# Designing a Minibinder Against a Helix-Turn-Helix Protein, Residue by Residue

## The target and its site

The target is a helix-turn-helix protein from Chitinophagaceae, a family of bacteria; the sequence used here may be one domain of it. Many proteins with this fold bind DNA. The binder is a minibinder of 64 residues.

Target sequence: MLRLVSQPSMDKEQKLILQKKLGARLQQLRESQKLALRELSYRCNLDHSKIGKIEKGRMNITLNTLFELSDALQVHPRDLFEFDVEPVVAVAVAE

Starting binder sequence: SLLEEVRREVDEAVRNPTPESGRRAERAYYRLLGEEPEELSDEELLTLGMSTEEVKAFLRARNA

Backbone model:
């Protein structure tokens, strides 16, 4: 039995996936330096609760905030984007 | 890919911090997210690639 179901906007699902991957990458980099959330918060203008939410993909994060975090972690901002996010769920151009 | 575009534009914004390079990085980032870019001032775009210490120095020099 084949069932076709309309999906919600792809941009909302793509955004959630990306926020989770960005957060996980941030957590990976922070933990590789053995930093607690509060210790990282002392190096930037973000409190540890906000950093925690960002790592869990639970809030929007601006590029400016990503740059602040990369500076606090002493990594290149590009390093926060070193993950795989290429789902093959293309916008079907079947016409 | 959009992710590779973000990596390139972010790298450029760090290498050559100008309002233009910051704007390109911001656009690439929001395209990756599938959202409309937020309007940032030229100052915010210029400082995007700066460290915290560089931003403080920049703001002090401007306000002197």
């Amino acid at each position: 039995m084949l069932r076709l179901v309309s999906q919600p906007s792809m941009d909302k699902e793509q955004k959630l996936i990306l926020q989770k991957k960005l957060g996980a990458r941030l957590q990976q980099l922070r933990e590789s330096q053995k930093l607690a959330l509060r210790e990282l918060s002392y190096r930037c203008n973000l409190d540890h609760s906000k950093i925690g939410k960002i790592e869990k993909g639970r809030m929007n994060i601006t590029l400016n905030t990503l740059f602040e975090l990369s500076d606090a972690l002493q990594v290149h901002p590009r390093d926060l984007f070193e993950f795989d996010v290429e789902p093959v769920v293309a916008v079907a151009v079947a016409e | 890919s959009l992710l590779e575009e973000v990596r390139r534009e972010v790298d450029e914004a760090v290498r050559n911090p100008t309002p233009e390079s910051g704007r390109r990085a911001e656009r690439a980032y929001y395209r990756l997210l599938g959202e409309e870019p937020e309007e940032l001032s030229d100052e915010e775009l210029l400082t995007l690639g700066m460290s915290t210490e560089e931003v403080k120095a920049f703001l002090r020099a401007r306000n002197a």

The target's site is largely greasy, with L18, L22, L63, L66, F67 and F81 on helices and I61, F83 and V85 on loops. Charged and polar residues surround this surface: K15, N64, D71, H76, R78 and E82.

The starting binder covers it with several elements. On its helix 1, L3, V6 and V10 meet the target's phenylalanines, V14 lies against H76 and P77, R7 pairs with E82, and D11 pairs with R78. On helix 2, Y29 reaches I61, T62, L63, L66 and F81, while L32 and L33 cover L18. Farther along, E35 pairs with K15, L48 sits among L63, N64 and F67, and T52 hydrogen-bonds to D71.

Every structure and every change in binding described here is a model's computation, not a laboratory observation.

## L3W, V14W and G34Y

The first candidate carries L3W and V14W on helix 1 and G34Y in a loop. It is far inferior by the score, so the starting design remains the best design so far. L3 had packed against the target's F81, F83 and V85, and V14 against H76 and P77, while G34 only brushed the target's D11. With the substitutions, the model finds no binding arrangement it trusts. Tryptophan may simply be too bulky for these places, though the three changes are not separated.

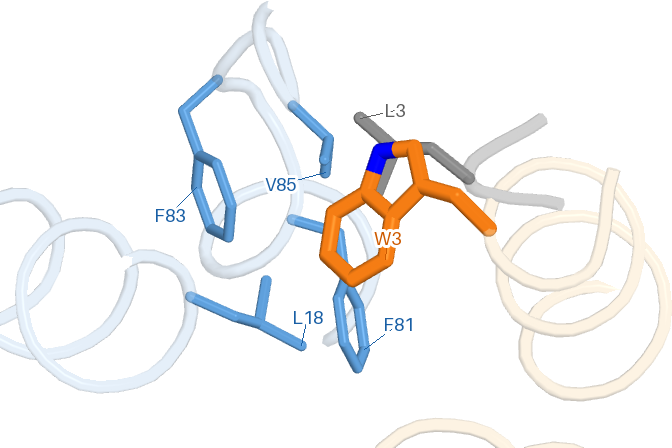
L3W near target residues L18, F81, F83 and V85, with the old side chain in gray, the new one in orange and the target in blue. Throughout, dashed lines are the polar contacts of just the one model drawn; the text goes by what most predictions agree on, which may be fewer bonds.

## E26N and L38 in place of E38

This candidate combines E26N on helix 2 with E38L in a loop. It outperforms the starting design in silico and becomes the best design so far. The contacts hardly account for that: residue 26 grazes the target's L63 before and after, and L38 gains only a marginal touch on T62. Both substitutions remove a negative charge, which may matter more than contact here, but neither can be credited alone.

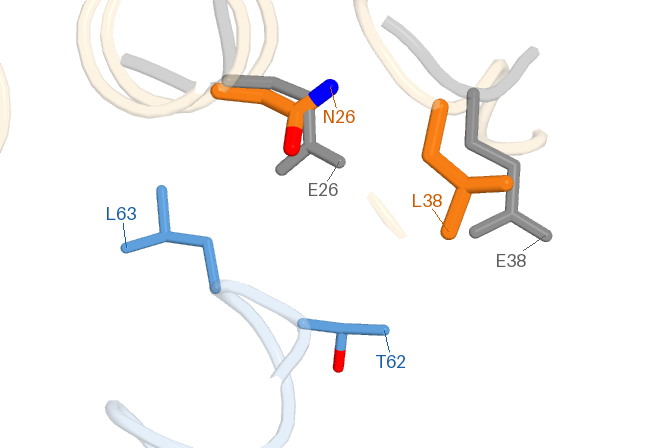
E26N and E38L, with target residues T62 and L63.

## L48M and T52M

Next come L48M on helix 3 and T52M on helix 4. The pair is predicted to be tolerated, scoring about level, and is not carried forward. M48 still packs on the target's L63 and F67 but gives up N64. T52 had hydrogen-bonded to D71, partly through its own backbone; M52 only skims N45 and D71. Methionine's side chain cannot replace a polar hydrogen bond, yet the predicted cost of losing this one is small in this pairing.

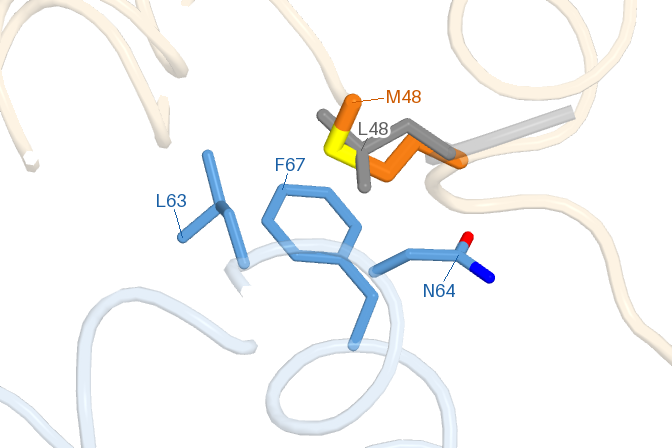
L48M beside target residues L63, N64 and F67.

## V10A, A25L and G49A

Here V10A on helix 1 joins A25L on helix 2 and G49A in a loop. The candidate is predicted to be damaging, and the best design so far stands. A10 keeps R78 but loses the target's F67 and P77, as expected of a smaller side chain. L25 gains packing on L63 and F67, while A49 loses a faint touch on F67. Elsewhere, D11 leaves H76, Y29 leaves T62, and T52 loses its backbone hydrogen bond to D71. The combination does not show which substitution is responsible.

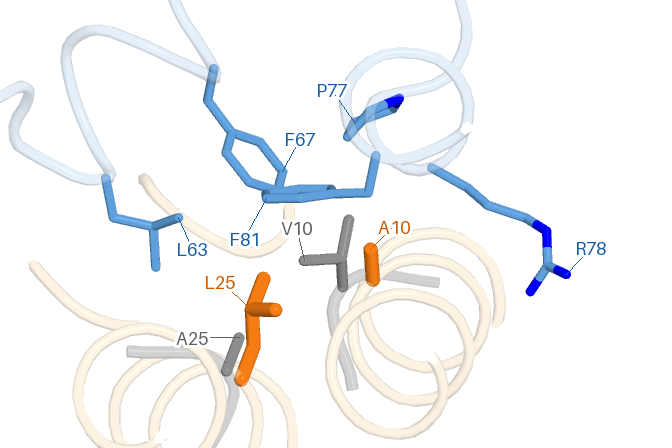
V10A and A25L, with target residues L63, F67, P77, R78 and F81.

## A13L and N26E

This candidate pairs A13L on helix 1 with N26E on helix 2, the latter restoring the starting residue. The score barely moves, so the best design so far is kept. The larger L13 packs properly on the target's F67, which A13 only grazed, but L48 lets go of that same phenylalanine. One contact may be standing in for the other. Residue 26 stays at the margin of L63.

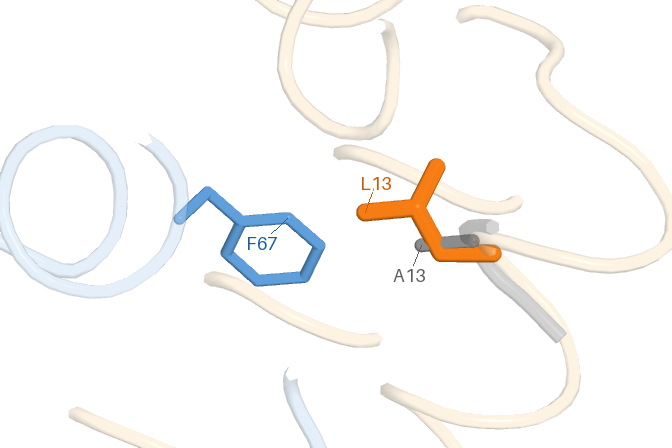
A13L next to target residue F67.

## Y29L and S41D

Y29L on helix 2 is tried together with S41D in a loop. The result is a large predicted loss, and the candidate is dropped. Y29 had packed on the target's T62, L63, L66 and F81, with its side chain hydrogen-bonding to the backbone of I61; S41 had no lasting contact. The model now offers no pose worth trusting. Leucine has neither the aromatic ring nor the hydroxyl of tyrosine, a plausible reason, although S41D is not ruled out.

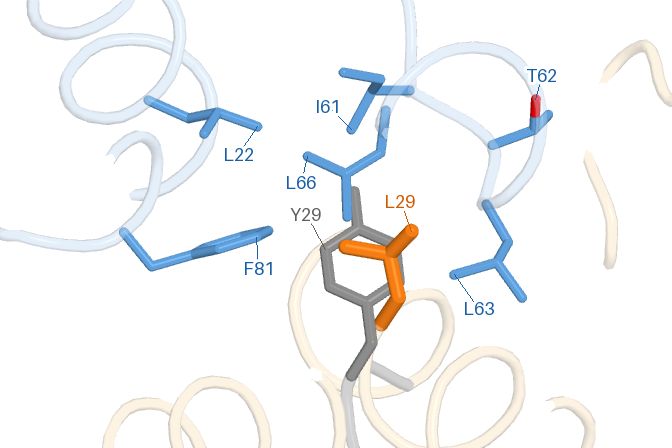
Y29L, with target residues L22, I61, T62, L63, L66 and F81.

## L48M alone

Now L48M on helix 3 is tested by itself. It is predicted to be neutral and is not adopted. M48 holds all three of the target residues that L48 held: L63, N64 and F67. Both side chains are nonpolar and similar in size, which fits the unchanged score.

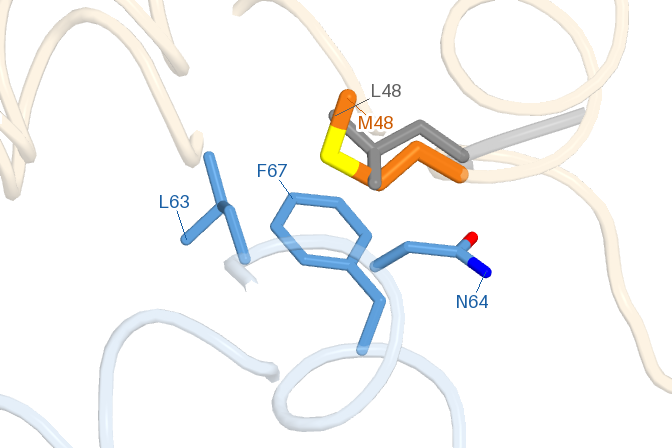
L48M as a single substitution, with target residues L63, N64 and F67.

## L32M, L38E and L48M

This candidate brings together L32M on helix 2, L38E in a loop and L48M on helix 3. It is superior by the score, and all three substitutions are carried forward. M32 keeps the target's L18 and adds F81, perhaps helped by methionine's flexible side chain. E38, the starting residue again, still only brushes T62, and M48 holds L63 and F67 without N64. The binder's D11 shifts from H76 to R78. L48M was neutral alone, so the gain probably involves its partners, but it cannot be divided among them.

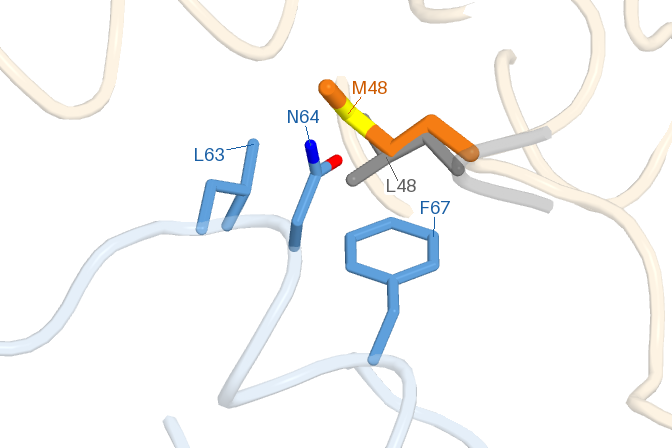
L48M in the triple candidate, with target residues L63, N64 and F67.

## V14M, L33N and M48Y

V14M on helix 1, L33N on helix 2 and M48Y on helix 3 arrive together. The candidate is predicted to be severely damaging, leaving the best design so far unchanged. Before, V14 packed on the target's H76 and P77, L33 on L18, and M48 on L63 and F67. Afterward, no reliable interface is left to read. Polar asparagine is a poor match for greasy L18, which may contribute, but the three effects remain tangled.

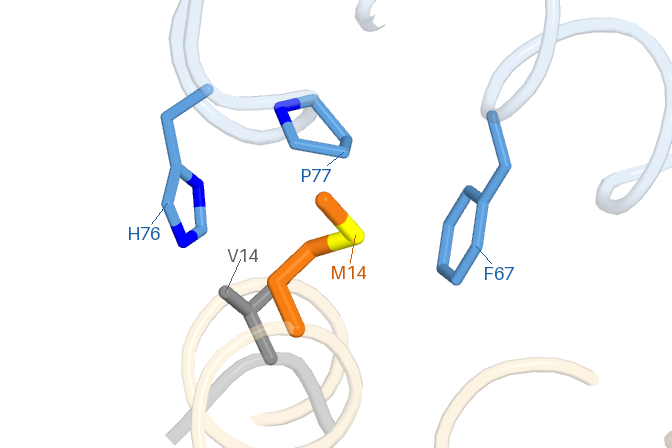
V14M, with target residues F67, H76 and P77.

## R7Q, V10Y and M48I

Two helix 1 substitutions, R7Q and V10Y, are joined by M48I on helix 3. This candidate greatly underperforms in silico and is set aside. R7 had packed on the target's R78 and F81 while its side chain hydrogen-bonded to the backbones of F81 and F83; V10 had covered F67, P77 and R78. None of this survives in a pose the model stands behind. Glutamine lacks arginine's positive charge, one possible weakness beside the target's E82, but the blame cannot be assigned.

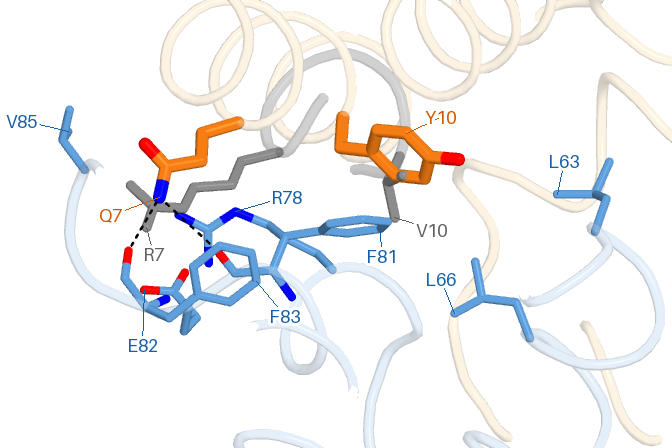
V10Y and R7Q, with target residues L63, L66, R78, F81, E82, F83 and V85.

## V10M and E35Q

V10M on helix 1 is combined with E35Q in a loop. A predicted loss follows, and the best design so far holds. M10 actually touches more of the target than V10, adding L63 and F81 to F67, P77 and R78. Q35, however, swaps a salt bridge with K15 for a hydrogen bond to N60, and Y29 leaves T62. Losing the charge pair is a reasonable suspect, though V10M may also contribute.

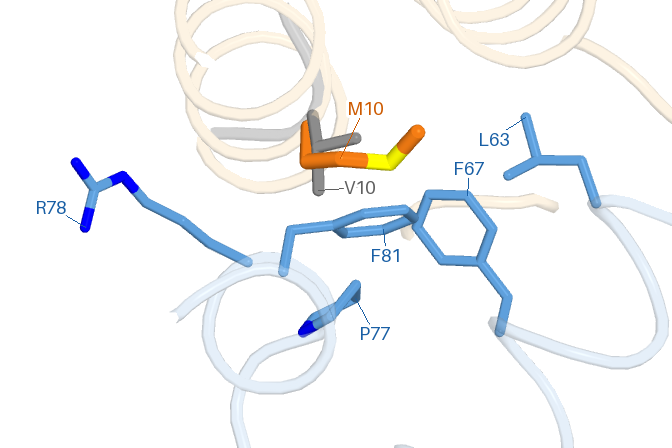
V10M, with target residues L63, F67, P77, R78 and F81.

## A13L, L33E and G49S

The substitutions here are A13L on helix 1, L33E on helix 2 and G49S in a loop. Together they are inferior by the score and are not kept. L13 packs on the target's F67 just as A13 now does, and S49 firms up its own contact there. E33 abandons L18 and merely skirts K15, Q19 and N60. Replacing a greasy side chain with a charged one beside L18 may be the cost, but no single substitution is isolated.

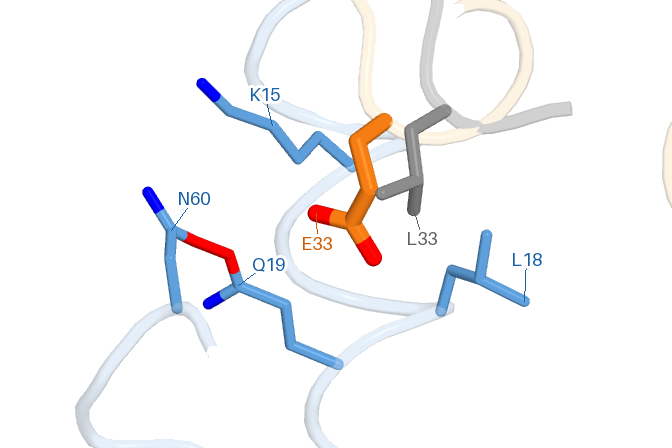
L33E, with target residues K15, L18, Q19 and N60.

## Y29W

Y29W on helix 2 stands alone. It is predicted to be damaging, so Y29 stays. The contacts look healthy: W29 still packs on the target's I61, L63, L66 and F81, adds L22, and keeps its side-chain hydrogen bond to the backbone of I61. Only T62 is lost. Tryptophan's greater bulk may carry a cost, but the contact pattern does not show one clearly.

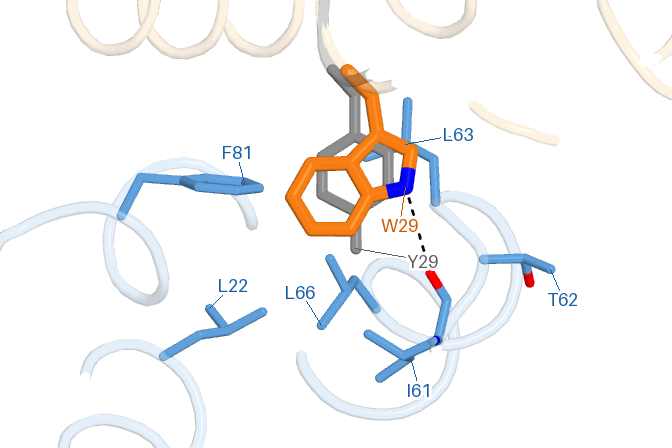
Y29W, with target residues L22, I61, T62, L63, L66 and F81.

## R7K, A25L and Y29W

Y29W returns with R7K on helix 1 and A25L on helix 2. The candidate underperforms in silico and is discarded. K7 keeps the positive charge and pairs with the target's E82, but it loses arginine's hydrogen bonds to the backbones of F81 and F83. L25 adds packing on L63 and F67, while W29 now lacks the hydrogen bond to I61. Since Y29W alone already scores worse, it may explain much of this loss; the other two stay unresolved.

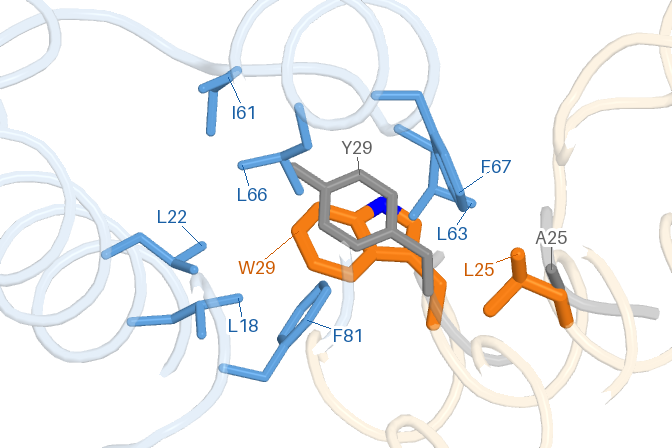
Y29W and A25L, with target residues L18, L22, I61, L63, L66, F67 and F81.

## A13V and M48F

A13V on helix 1 is paired with M48F on helix 3. The prediction is essentially unchanged, and the best design so far remains in place. V13 still packs on the target's F67, F48 covers L63, N64 and F67, and V10 picks up F81. All the side chains involved are nonpolar, consistent with a greasy patch that accepts several shapes.

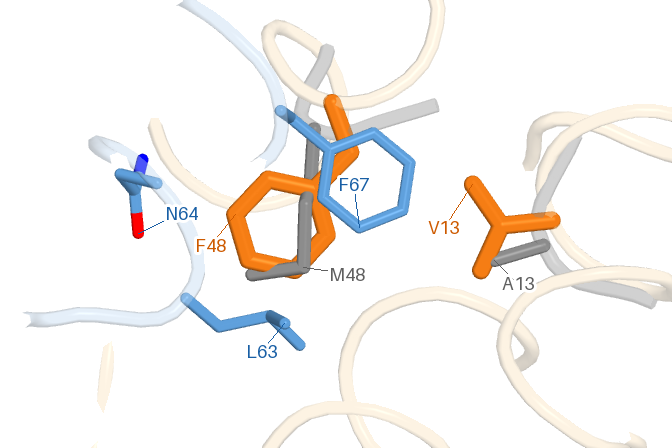
M48F and A13V, with target residues L63, N64 and F67.

## F58Y

F58Y, on helix 4, is a single substitution. It is predicted to be advantageous and joins the best design so far. Neither side chain has a lasting contact with the target. Elsewhere, the binder's D11 trades R78 for packing and a hydrogen bond with H76. That shift does not clearly explain the gain, so its cause stays open.

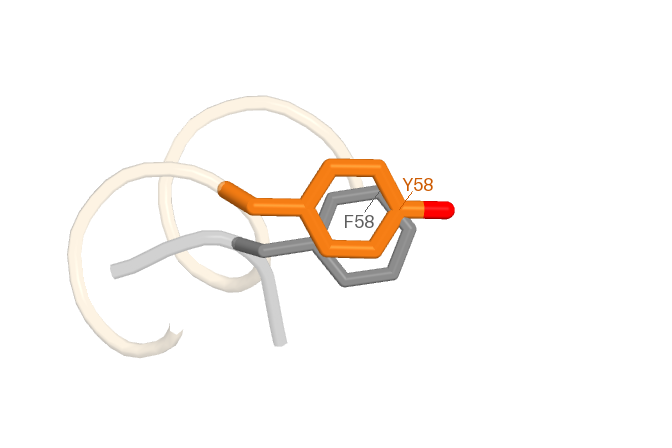
F58Y, with no target residue close enough to be drawn.

## Y30H

Y30H sits on helix 2, next to the crucial-looking Y29 position. It is a predicted loss and is not carried forward. Y30 lightly touched the target's T62 and L63, and H30 has no steady contact at all. Histidine is smaller and more polar than tyrosine, which may suit this edge of the greasy surface less well.

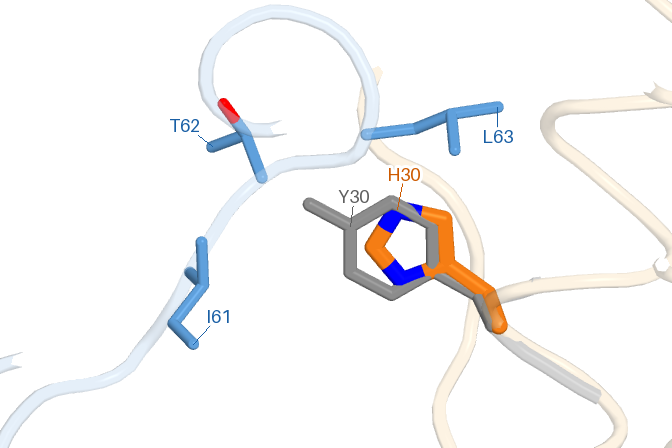
Y30H, with target residues I61, T62 and L63.

## R7F and Y29S

R7F on helix 1 is combined with Y29S on helix 2. The candidate is far inferior by the score, and both original residues stay. R7 had paired with the target's E82 and hydrogen-bonded to the backbones of F81 and F83; Y29 had packed on T62, L63, L66 and F81 and bonded to the backbone of I61. The model cannot place the variant with confidence. Phenylalanine cannot pair with E82, and serine is too small to cover what tyrosine covers, so either change could hurt.

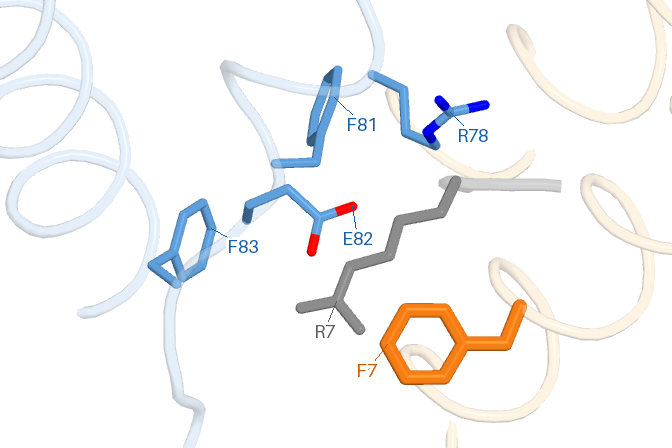
R7F laid onto the earlier design's pose, with target residues R78, F81, E82 and F83.

## E38D

The last candidate makes one loop substitution, E38D. It outperforms its predecessor in silico and is adopted. D38 brushes the target's T62 much as E38 did, the charge is unchanged, and M32 even loses its contact with F81. The contacts therefore leave this gain unexplained.

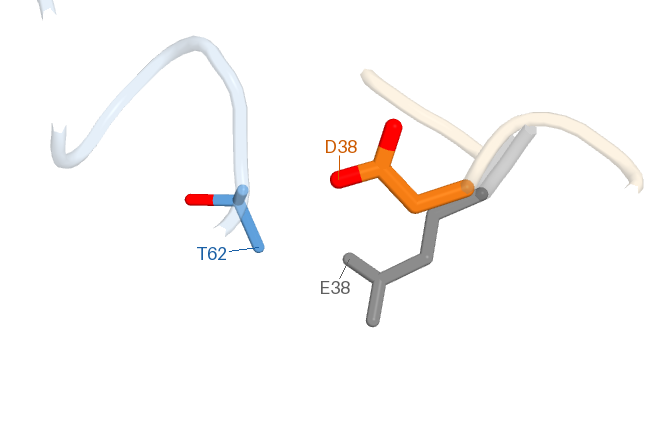
E38D beside target residue T62.

## The final design

The E38D candidate is the overall best, and it is predicted to be far better than the start. It differs from the starting binder by E26N, L32M, E38D, L48M and F58Y.

Final binder sequence: SLLEEVRREVDEAVRNPTPESGRRANRAYYRMLGEEPDELSDEELLTMGMSTEEVKAYLRARNA

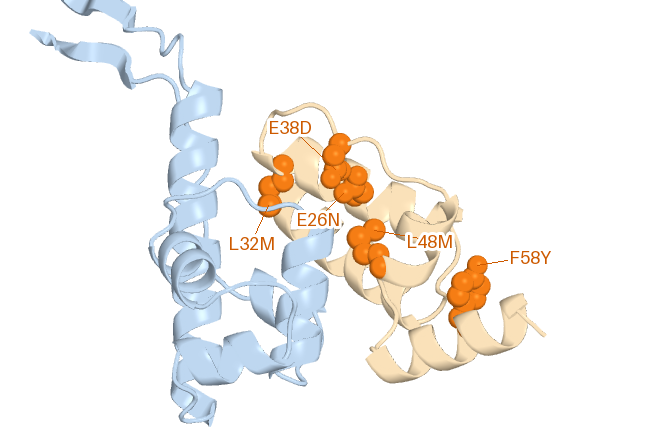
The whole final complex, with the target in pale blue, the binder in pale orange and the side chains that differ from the start as orange spheres.

## What this target wants from a binder

The predictions favor a greasy helix 1 with one well-placed positive charge. L3, V6, V10 and V14 cover the target's F67, P77, F81, F83 and V85. Every candidate that changes residue 3, 10 or 14 scores worse, whether the replacement is larger or, at position 10, smaller. All of them carry other substitutions, so this is a strong hint rather than proof. R7 bonds to the backbones of F81 and F83 and pairs with E82, even with the like-charged R78 nearby. Glutamine, lysine and phenylalanine appear there only in losing combinations.

Position 29 gives the clearest lesson. Tyrosine joins an aromatic ring to a hydrogen bond with the backbone of I61. Tryptophan is predicted to be worse even by itself, and leucine and serine appear only in candidates that fail badly. Its neighbor Y30 is also best kept.

Near L18, the predictions favor nonpolar side chains: M32 sits in the final design, and polar or charged replacements of L33 occur only in losing combinations. E35 suits K15, and its negative charge is worth keeping, though E35Q was never tested alone.

Position 48 is more forgiving. Leucine and methionine score alike, and phenylalanine is tolerated alongside A13V; tyrosine and isoleucine remain unresolved. Position 13 also accepts larger nonpolar side chains in level-scoring pairs. At T52, the hydrogen bonds to D71 look helpful but dispensable, since T52M with L48M costs little.

Finally, more contact does not guarantee a better prediction: V10M, A25L and Y29W all add contacts in candidates that score worse. F58Y and E38D improve the score with little or no direct contact to explain it. Positions away from the core of the interface deserve testing too, with their reasons left open.